# Side-chain replacements in a minibinder against FabZ

The target was bacterial 3-hydroxyacyl-[acyl-carrier-protein] dehydratase FabZ.

Target sequence: MSREELDKLSLIQQILPHRPPFLFVDKILELNAGTSIVTERYVSSQEVFFRGHFPGNPVMPGVLIIEALAQTSGLLMGLTLREKKSSVQNSPTGFVLTTIDMKFLIPVTPGSTLRMTSTLKKKFGNLYRFSVTGTVSEKIITKGILSLARAT

Starting binder sequence: GKFFVYIFSEAMIYLFKAMGMNKKEIKKEFKKKLKEFVDFMKKNGISKEFVEEYEKSQLKYLESYLNS

Modelled complex:
Amino acid sequence: MSREELDKLSLIQQILPHRPPFLFVDKILELNAGTSIVTERYVSSQEVFFRGHFPGNPVMPGVLIIEALAQTSGLLMGLTLREKKSSVQNSPTGFVLTTIDMKFLIPVTPGSTLRMTSTLKKKFGNLYRFSVTGTVSEKIITKGILSLARAT
Amino acid sequence: GKFFVYIFSEAMIYLFKAMGMNKKEIKKEFKKKLKEFVDFMKKNGISKEFVEEYEKSQLKYLESYLNS
């Protein structure tokens, strides 16, 4: 899949049902189906989640960084399953976030470009475990492990 | 077909608060979104056991927030 195809918001919206203000991925930078994905989000000063967090010191809430990483991991799974070329499209597949173990190292501020990497590490039945990293200006701002459960 | 990840409950409540909602409004909207997702899962053949345990866990989270 070309870089231009990966950059299209329409591809993200074909896979994820999220829409503003609940969509936290702007574009896909790299995809290794079954293995890893790199995504990006421009964190605008106009984001509603800066209201009250905090006056004079705006910082993106860690809980929303977690959501962005979960959506990124869901994109990896959705695009991987799509590549398996199921000829039957009658049943949507869903994932729900189940566990989180994250370190937050550097605050994300307005105007940052948040780059997110998710790597599928292990599958236990319907449970999928991902190693995730967020970077801004090549500095790691967060890293950890999250798990998605495939709805069955 | 389409794939989805249901929004993380802490993120959903945070966004509702940032949009100016009070606890009464958040309770209503959280339950509405949860019901939509539960109905979606049922219509698409997700097991009764998964749906019931998921809904129970999410409502328990909401109650914890409302009582905080």
């Amino acid at each position: 899949m070309s870089r231009e195809e990966l950059d299209k918001l329409s591809l993200i919206q074909q896979i994820l049902p999220h829409r503003p203000p609940f969509l936290f991925v702007d574009k896909i930078l790299e995809l290794n189906a079954g293995t890893s994905i790199v995504t990006e989000r421009y964190v605008s000063s106009q984001e509603v989640f800066f209201r009250g967090h905090f006056p004079g010191n705006p910082v993106m809430p860690g809980v929303l960084i977690i959501e962005a990483l979960a959506q990124t991991s869901g994109l990896l799974m959705g695009l991987t399953l799509r590549e398996k070329k199921s000829s039957v499209q009658n049943s949507p597949t869903g994932f729900v976030l189940t566990t989180i173990d994250m370190k937050f190292l550097i605050p994300v501020t307005p105007g940052s470009t948040l780059r997110m990497t998710s790597t599928l590490k292990k599958k236990f039945g319907n449970l999928y475990r991902f190693s995730v990293t967020g970077t801004v200006s090549e500095k790691i701002i967060t890293k950890g492990i999250l798990s998605l459960a495939r709805a069955t | 077909g389409k794939f989805f990840v249901y929004i993380f409950s802490e993120a959903m409540i945070y966004l509702f608060k940032a949009m100016g909602m009070n606890k009464k409004e958040i309770k209503k909207e959280f339950k509405k979104k949860l019901k939509e997702f539960v109905d979606f899962m049922k219509k698409n053949g997700i097991s009764k056991e998964f749906v019931e345990e998921y809904e129970k866990s999410q409502l328990k989270y909401l109650e914890s927030y409302l009582n905080s």

All structures and binding changes described here were computational predictions, not measurements.

## Round 1: F50P

F50, in the binder's third helix, rested against target V96 and A151. With proline in its place, predicted binding was essentially unchanged, and the starting design remained the reference.

P50 only grazed target T152, and binder M5's position, then occupied by V5, lost contact with target F95. The phenyl ring apparently contributed little overall.

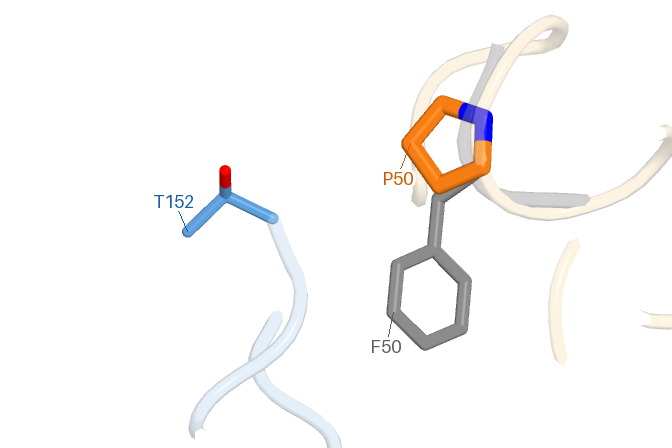
F50P near target T152, with the old binder overlaid on the new pose, the old side chain in gray, the new one in orange and the target in blue. Dashes in these pictures mark polar contacts in a single prediction; the text follows the consensus of the predictions, so the two can differ.

## Round 2: F4K/E10L

F4, in the binder's N-terminal loop, touched target P17, T93 and G94 and shared a backbone hydrogen bond with target F95. E10, in the binder's first helix, lay against target V63. The predicted effect was negative, and neither replacement was kept.

The variant could not be placed reliably on the target. Putting charged lysine where a phenyl ring had packed was a plausible cause, but its effect could not be separated from that of E10L.

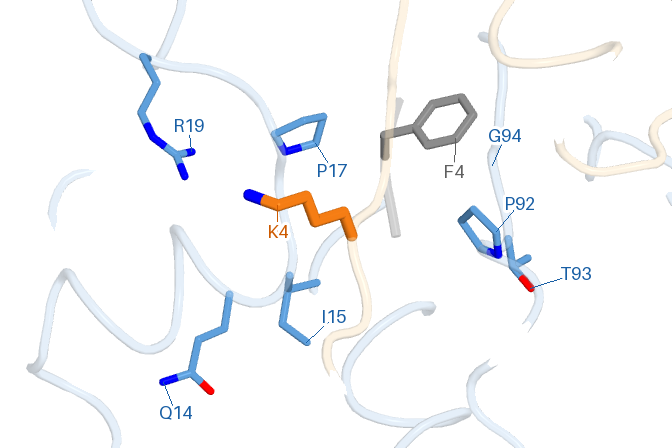
F4K overlaid on the earlier pose, among target residues including P17, T93 and G94.

## Round 3: I46V

I46, in the loop between the binder's second and third helices, contacted target A151. Shortening it to valine improved predicted binding, and this variant became the reference.

V46 touched both target A151 and T152, while binder V5 gained contact with target G74 and lost it with F95. Valine retains isoleucine's branched, nonpolar character with one carbon fewer, which may have let the loop fit the target's C-terminus more closely.

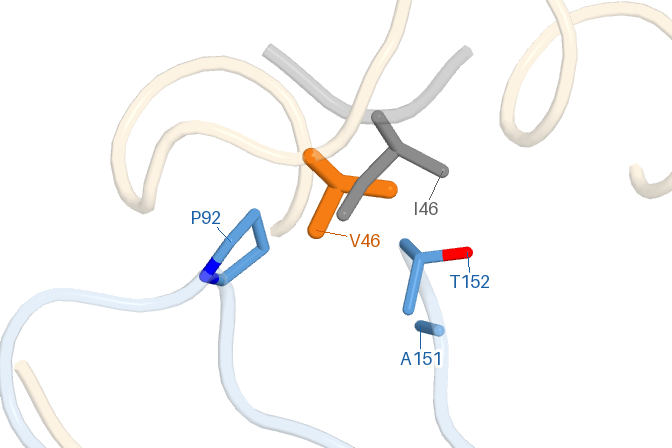
I46V beside target P92, A151 and T152.

## Round 4: A11V/F37W

Binder A11, in the first helix, sat against target E67, and binder F37, in the second, against target V96. Predicted binding was reduced when both were enlarged, so the reference stood.

V11 reached target L64 as well as E67, and W37 met target P17 and H18 instead of V96. Although some contacts formed elsewhere, target E67 lost its packing with binder I7 and its hydrogen bond to the backbone of binder F8. Added bulk at either site may have displaced the N-terminal loop.

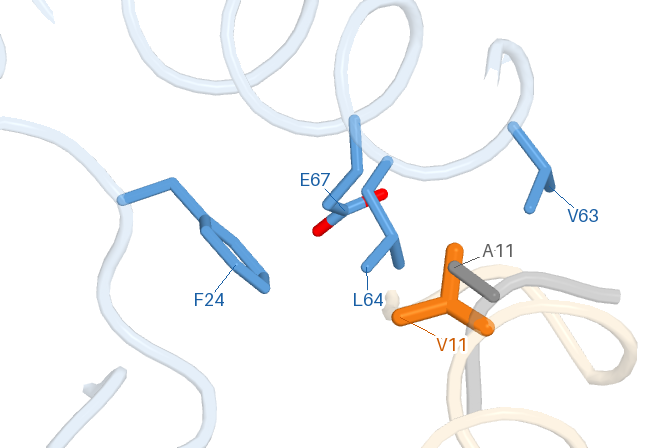
A11V with target F24, V63, L64 and E67.

## Round 5: L15E/F50M

L15, in the binder's first helix, nestled among target F22, F24, F49 and L64, while binder F50 touched target A151. The predicted effect was strongly negative, and the pair was discarded.

No dependable binding pose emerged. L15E was the likelier cause, because burying a carboxylate among nonpolar groups is costly and position 50 had already tolerated proline. Neither replacement was tested alone, however.

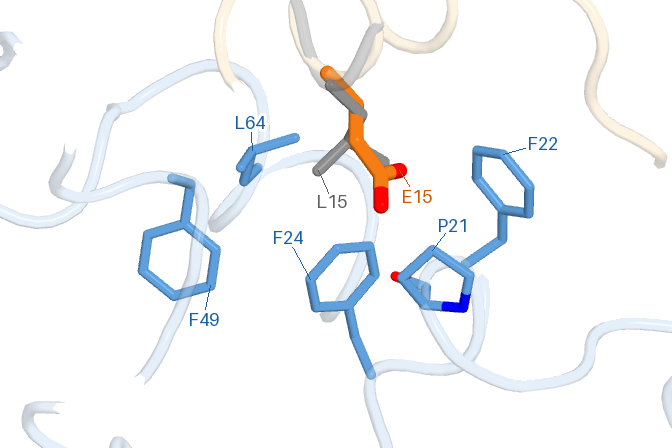
L15E overlaid on the earlier pose, with target P21, F22, F24, F49 and L64.

## Round 6: V5M/Y6P

In the binder's N-terminal loop, V5 touched target A70, G74 and L148, and its backbone hydrogen-bonded to target H18. Binder Y6 shared a backbone hydrogen bond with target F95. Predicted binding improved greatly, and both replacements entered the reference.

M5 kept the hydrogen bond and packed against target H18, A70 and L148. P6, lacking an amide hydrogen, gave up the bond to target F95 and rested on target V96. Binder F3 also picked up target G74 while leaving L81 and T93. Methionine's reach may have suited this largely nonpolar site, and proline may have stiffened the loop in a useful shape, but their contributions were not separated.

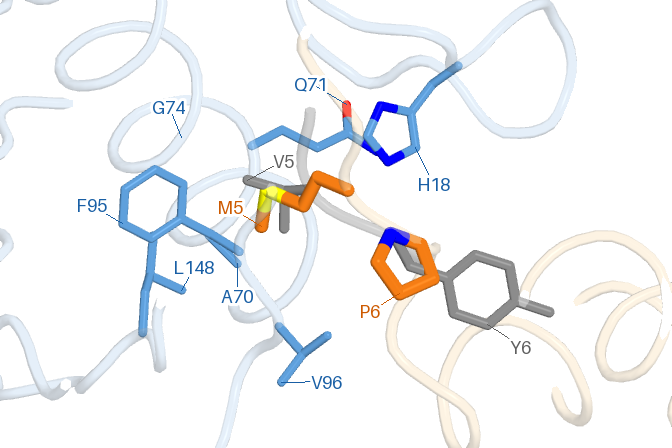
V5M/Y6P among target residues including H18, A70, F95, V96 and L148.

## Round 7: I7M/F8M

Further along that loop, binder I7 contacted target F22 and E67. Binder F8 touched target V63, L97 and I100, with a backbone hydrogen bond to target E67. The pair had a positive predicted effect and was carried forward.

M7 added target F24 to the earlier contacts, and M8 exchanged target I100 for I66 while preserving the hydrogen bond. Binder M5 gained packing with target G74 and lost it with H18. Flexible, unbranched side chains may have followed this surface better, although either replacement could have supplied the gain.

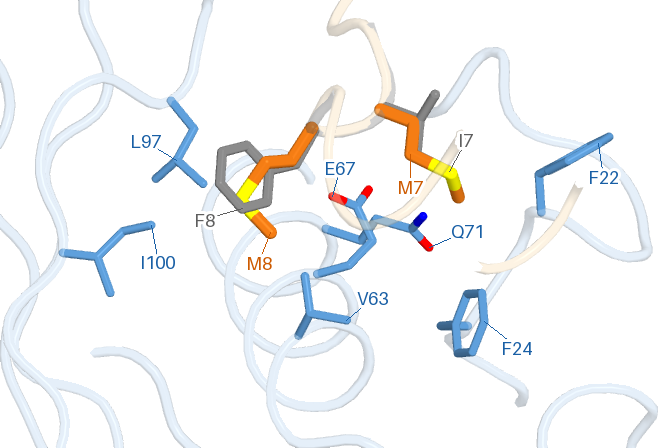
I7M/F8M among target residues including F22, F24, V63, E67 and L97.

## Round 8: K31E

K31, in the binder's second helix, had no persistent contact with the target. Reversing its charge left predicted binding about the same, and the reference was retained.

E31 found no steady partner either, suggesting that charge here mattered little to the interface.

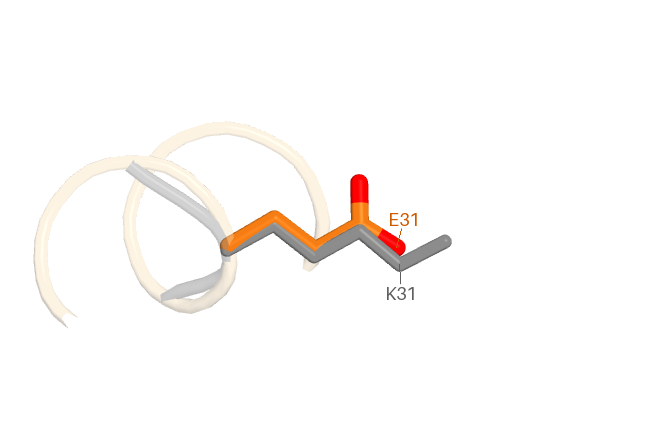
K31E, with no target residue near enough to be drawn.

## Round 9: Y54F

Y54, in the binder's third helix, leaned on target V96. Removing its hydroxyl group reduced predicted binding, so tyrosine stayed.

F54 still touched target V96, but binder F40 lost target P92 and T93, and binder M41 lost target A151. The hydroxyl may have helped position the second helix, an indirect role that the ring's own contact would not reveal.

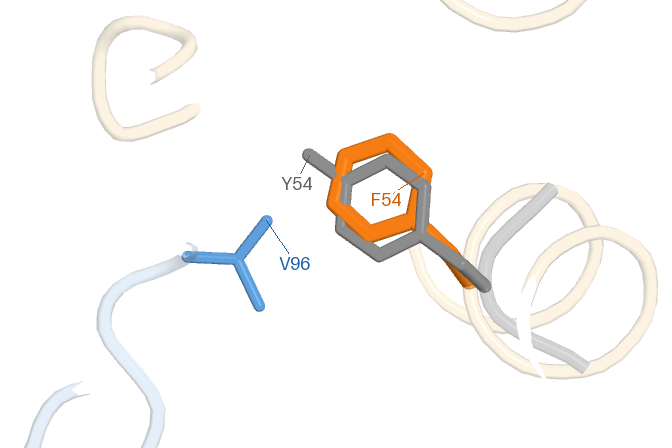
Y54F beside target V96.

## Round 10: G1D/Q58N

G1, at the binder's N-terminus, just brushed target N90, and binder Q58, in the third helix, had no lasting target contact. The predicted effect was roughly neutral, and the pair was not adopted.

Neither D1 nor N58 engaged the target steadily, consistent with both lying outside the main interface.

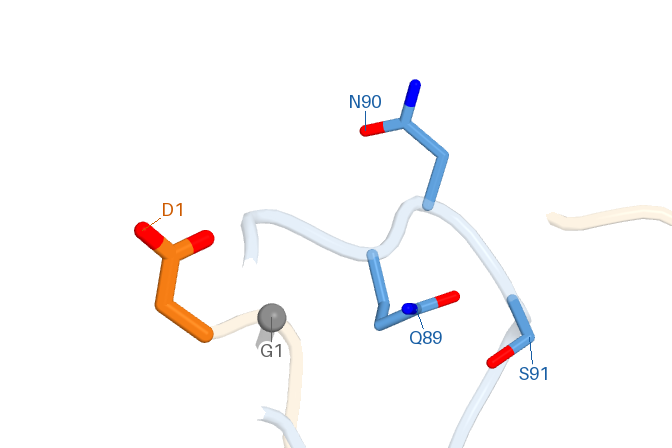
G1D near target Q89, N90 and S91.

## Round 11: G1D/Y61V

The replacement of binder G1, which skimmed target N90, was now combined with one at Y61, a third-helix residue without a steady target partner. Predicted binding was essentially unchanged, as was the choice of reference.

D1 touched target N90 only lightly, and binder K2 gained a contact with target P92. An extra contact at this edge apparently offered little net benefit.

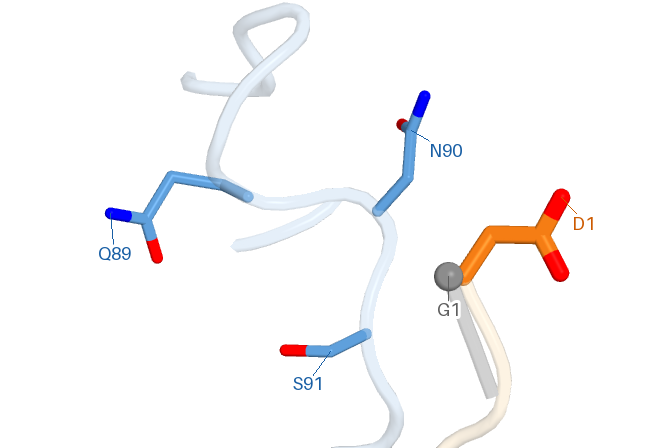
G1D alongside target Q89, N90 and S91.

## Round 12: Y54F/E63K

Both positions lay in the binder's third helix, where Y54 touched target V96 and E63 made no sustained target contact. Predicted binding was sharply reduced, and both replacements were dropped.

F54 kept its contact and K63 made none. However, binder M5 lost target A70, and binder S47 lost its hydrogen bonding to the backbone of target T152. The decline exceeded that for Y54F alone, suggesting that E63K added harm in this combination, perhaps by altering charge interactions within the binder.

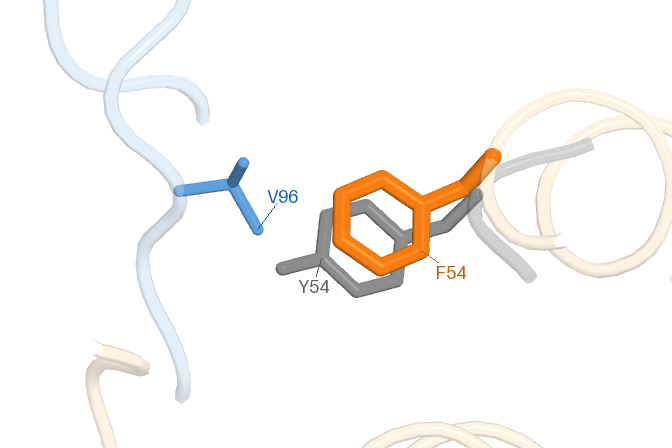
Y54F next to target V96.

## Round 13: Q58N

Binder Q58, which lacked a steady target contact, was this time shortened on its own. The predicted effect was negative, and glutamine was retained.

N58 had no stable target partner either. Binder F3 and M5 gained contacts, but binder M7 lost target F24 and binder S47 lost its hydrogen bonding to target T152. A subtle change in how the binder sat may have been responsible. The contacts did not explain why Q58N had been tolerated together with G1D.

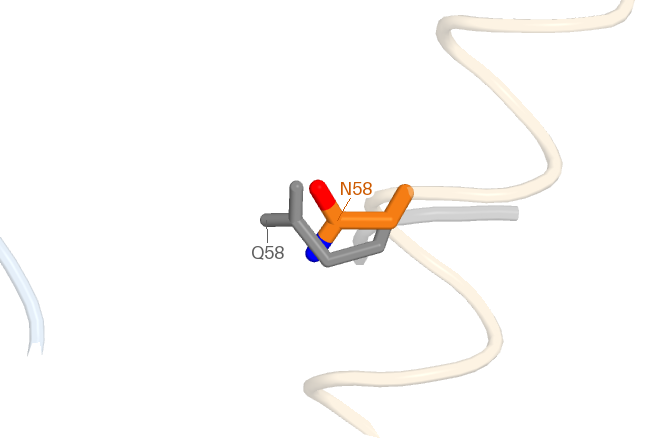
Q58N, with no target residue close enough to appear.

## Round 14: M12F

M12, in the binder's first helix, did not consistently touch the target. Phenylalanine there reduced predicted binding and was not kept.

F12 likewise made no steady contact, and binder F3 gained one with target T93. These contacts did not account for the decline.

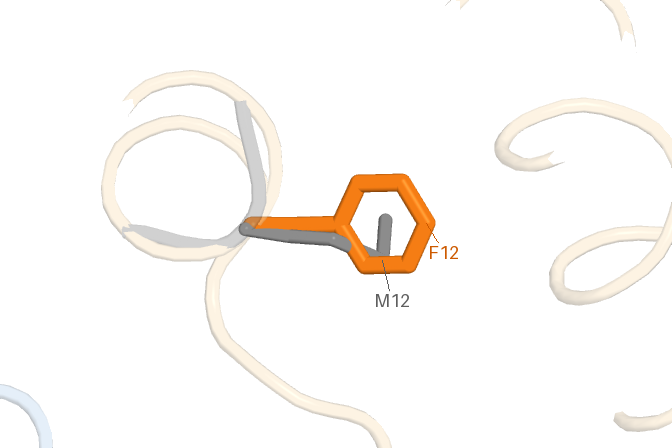
M12F, with no target residue within drawing range.

## Round 15: F4E

In the reference, binder F4 lay on target P17 and formed backbone hydrogen bonds with target T93 and F95. Glutamate had a large negative predicted effect, so phenylalanine remained.

The binder shifted, leaving E4 in marginal contact with target T98 and T99. Binder K2 lost its backbone bond to target T93, and binder F3 lost target I15 and G74; new contacts elsewhere did not compensate. The phenyl ring probably helped hold the loop in register with the target's strand, a reading that also fit the result for F4K/E10L.

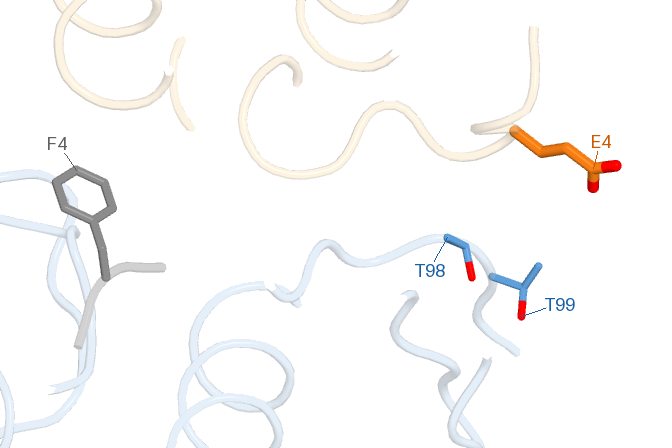
F4E near target T98 and T99, with the old binder overlaid on the new pose.

## Round 16: E10M

Binder E10 rested against target V63 from the first helix. Predicted binding was reduced with methionine, and the reference stayed as it was.

M10 still touched target V63, and binder M5 gained packing with target H18, so the contacts offered no clear cause. Glutamate may have favored the start of the helix or a partly exposed site, which would also fit the loss seen with the pair containing E10L.

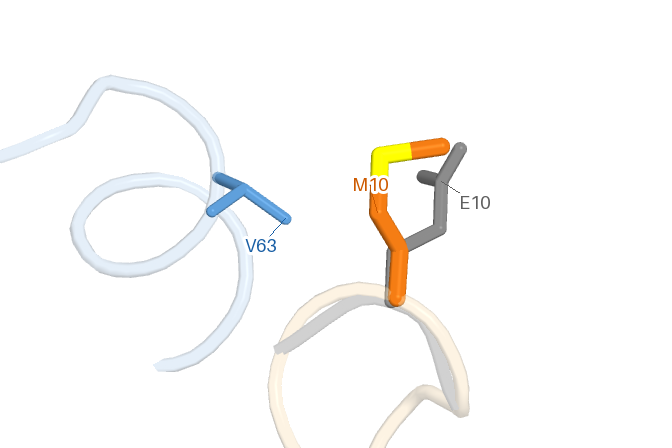
E10M beside target V63.

## Round 17: M12F/F37D

Binder M12 had no regular target partner, whereas binder F37, in the second helix, packed against target V96. Together the replacements greatly reduced predicted binding, and neither was adopted.

Neither F12 nor D37 held a target contact. The N-terminal loop made some new contacts, but binder K2 lost its backbone bond to target T93, binder F3 lost target M77, and binder M5 lost target F95. Since M12F alone had cost less, F37D probably added to the loss by putting a short, charged group where a nonpolar ring had packed.

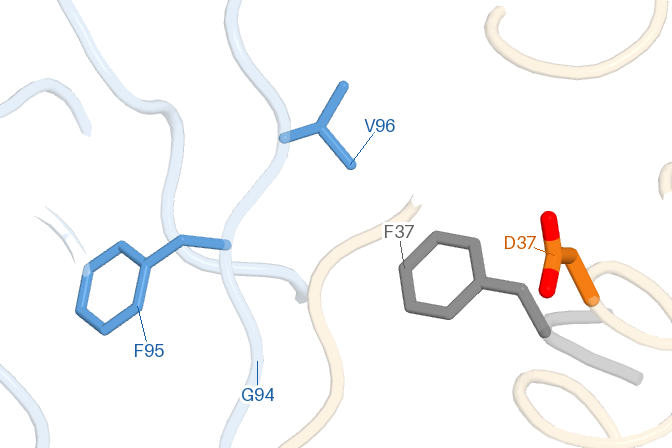
F37D with target G94, F95 and V96.

## The final design

The best design was the reference established in round 7, carrying V5M/Y6P/I7M/F8M/I46V. Its predicted binding was greatly improved over the start, and its interface was modelled with confidence.

Final binder sequence: GKFFMPMMSEAMIYLFKAMGMNKKEIKKEFKKKLKEFVDFMKKNGVSKEFVEEYEKSQLKYLESYLNS

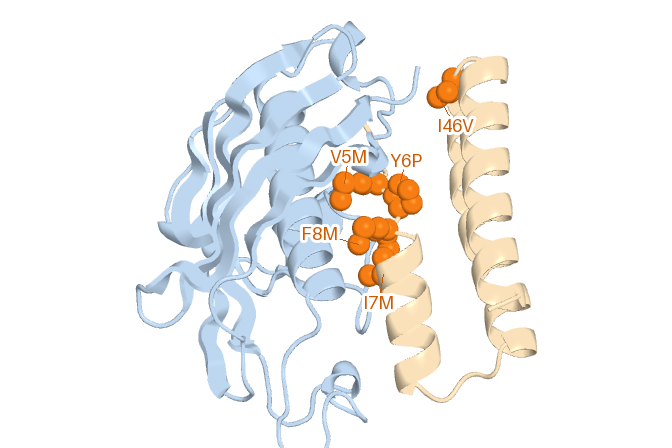
The whole final complex, with the target in pale blue, the binder in pale orange and the side chains that differ from the start as orange spheres.

## What this target wants from a binder

The predictions favored a nonpolar N-terminal loop secured by backbone hydrogen bonds to target H18, E67, T93 and F95. Phenylalanine occupied binder positions 3 and 4, and the preferred pairs were M5 with P6 and M7 with M8. In the binder's first helix, Y14 and L15 covered a hydrophobic surface that included target F22, F24, F49 and L64. Aromatic binder residues F37 and Y54 met target V96, with tyrosine preferred over phenylalanine at 54. The compact V46 and the backbone of S47 in the binder held the target's C-terminus.

The predictions argued against charge at binder position 4 and, on evidence from paired replacements, against acidic residues at 15 and 37 or enlarging 11 and 37 together. They also favored retaining binder E10, M12 and Q58, so neither added hydrophobicity nor a lack of target contact guaranteed that a replacement would be tolerated.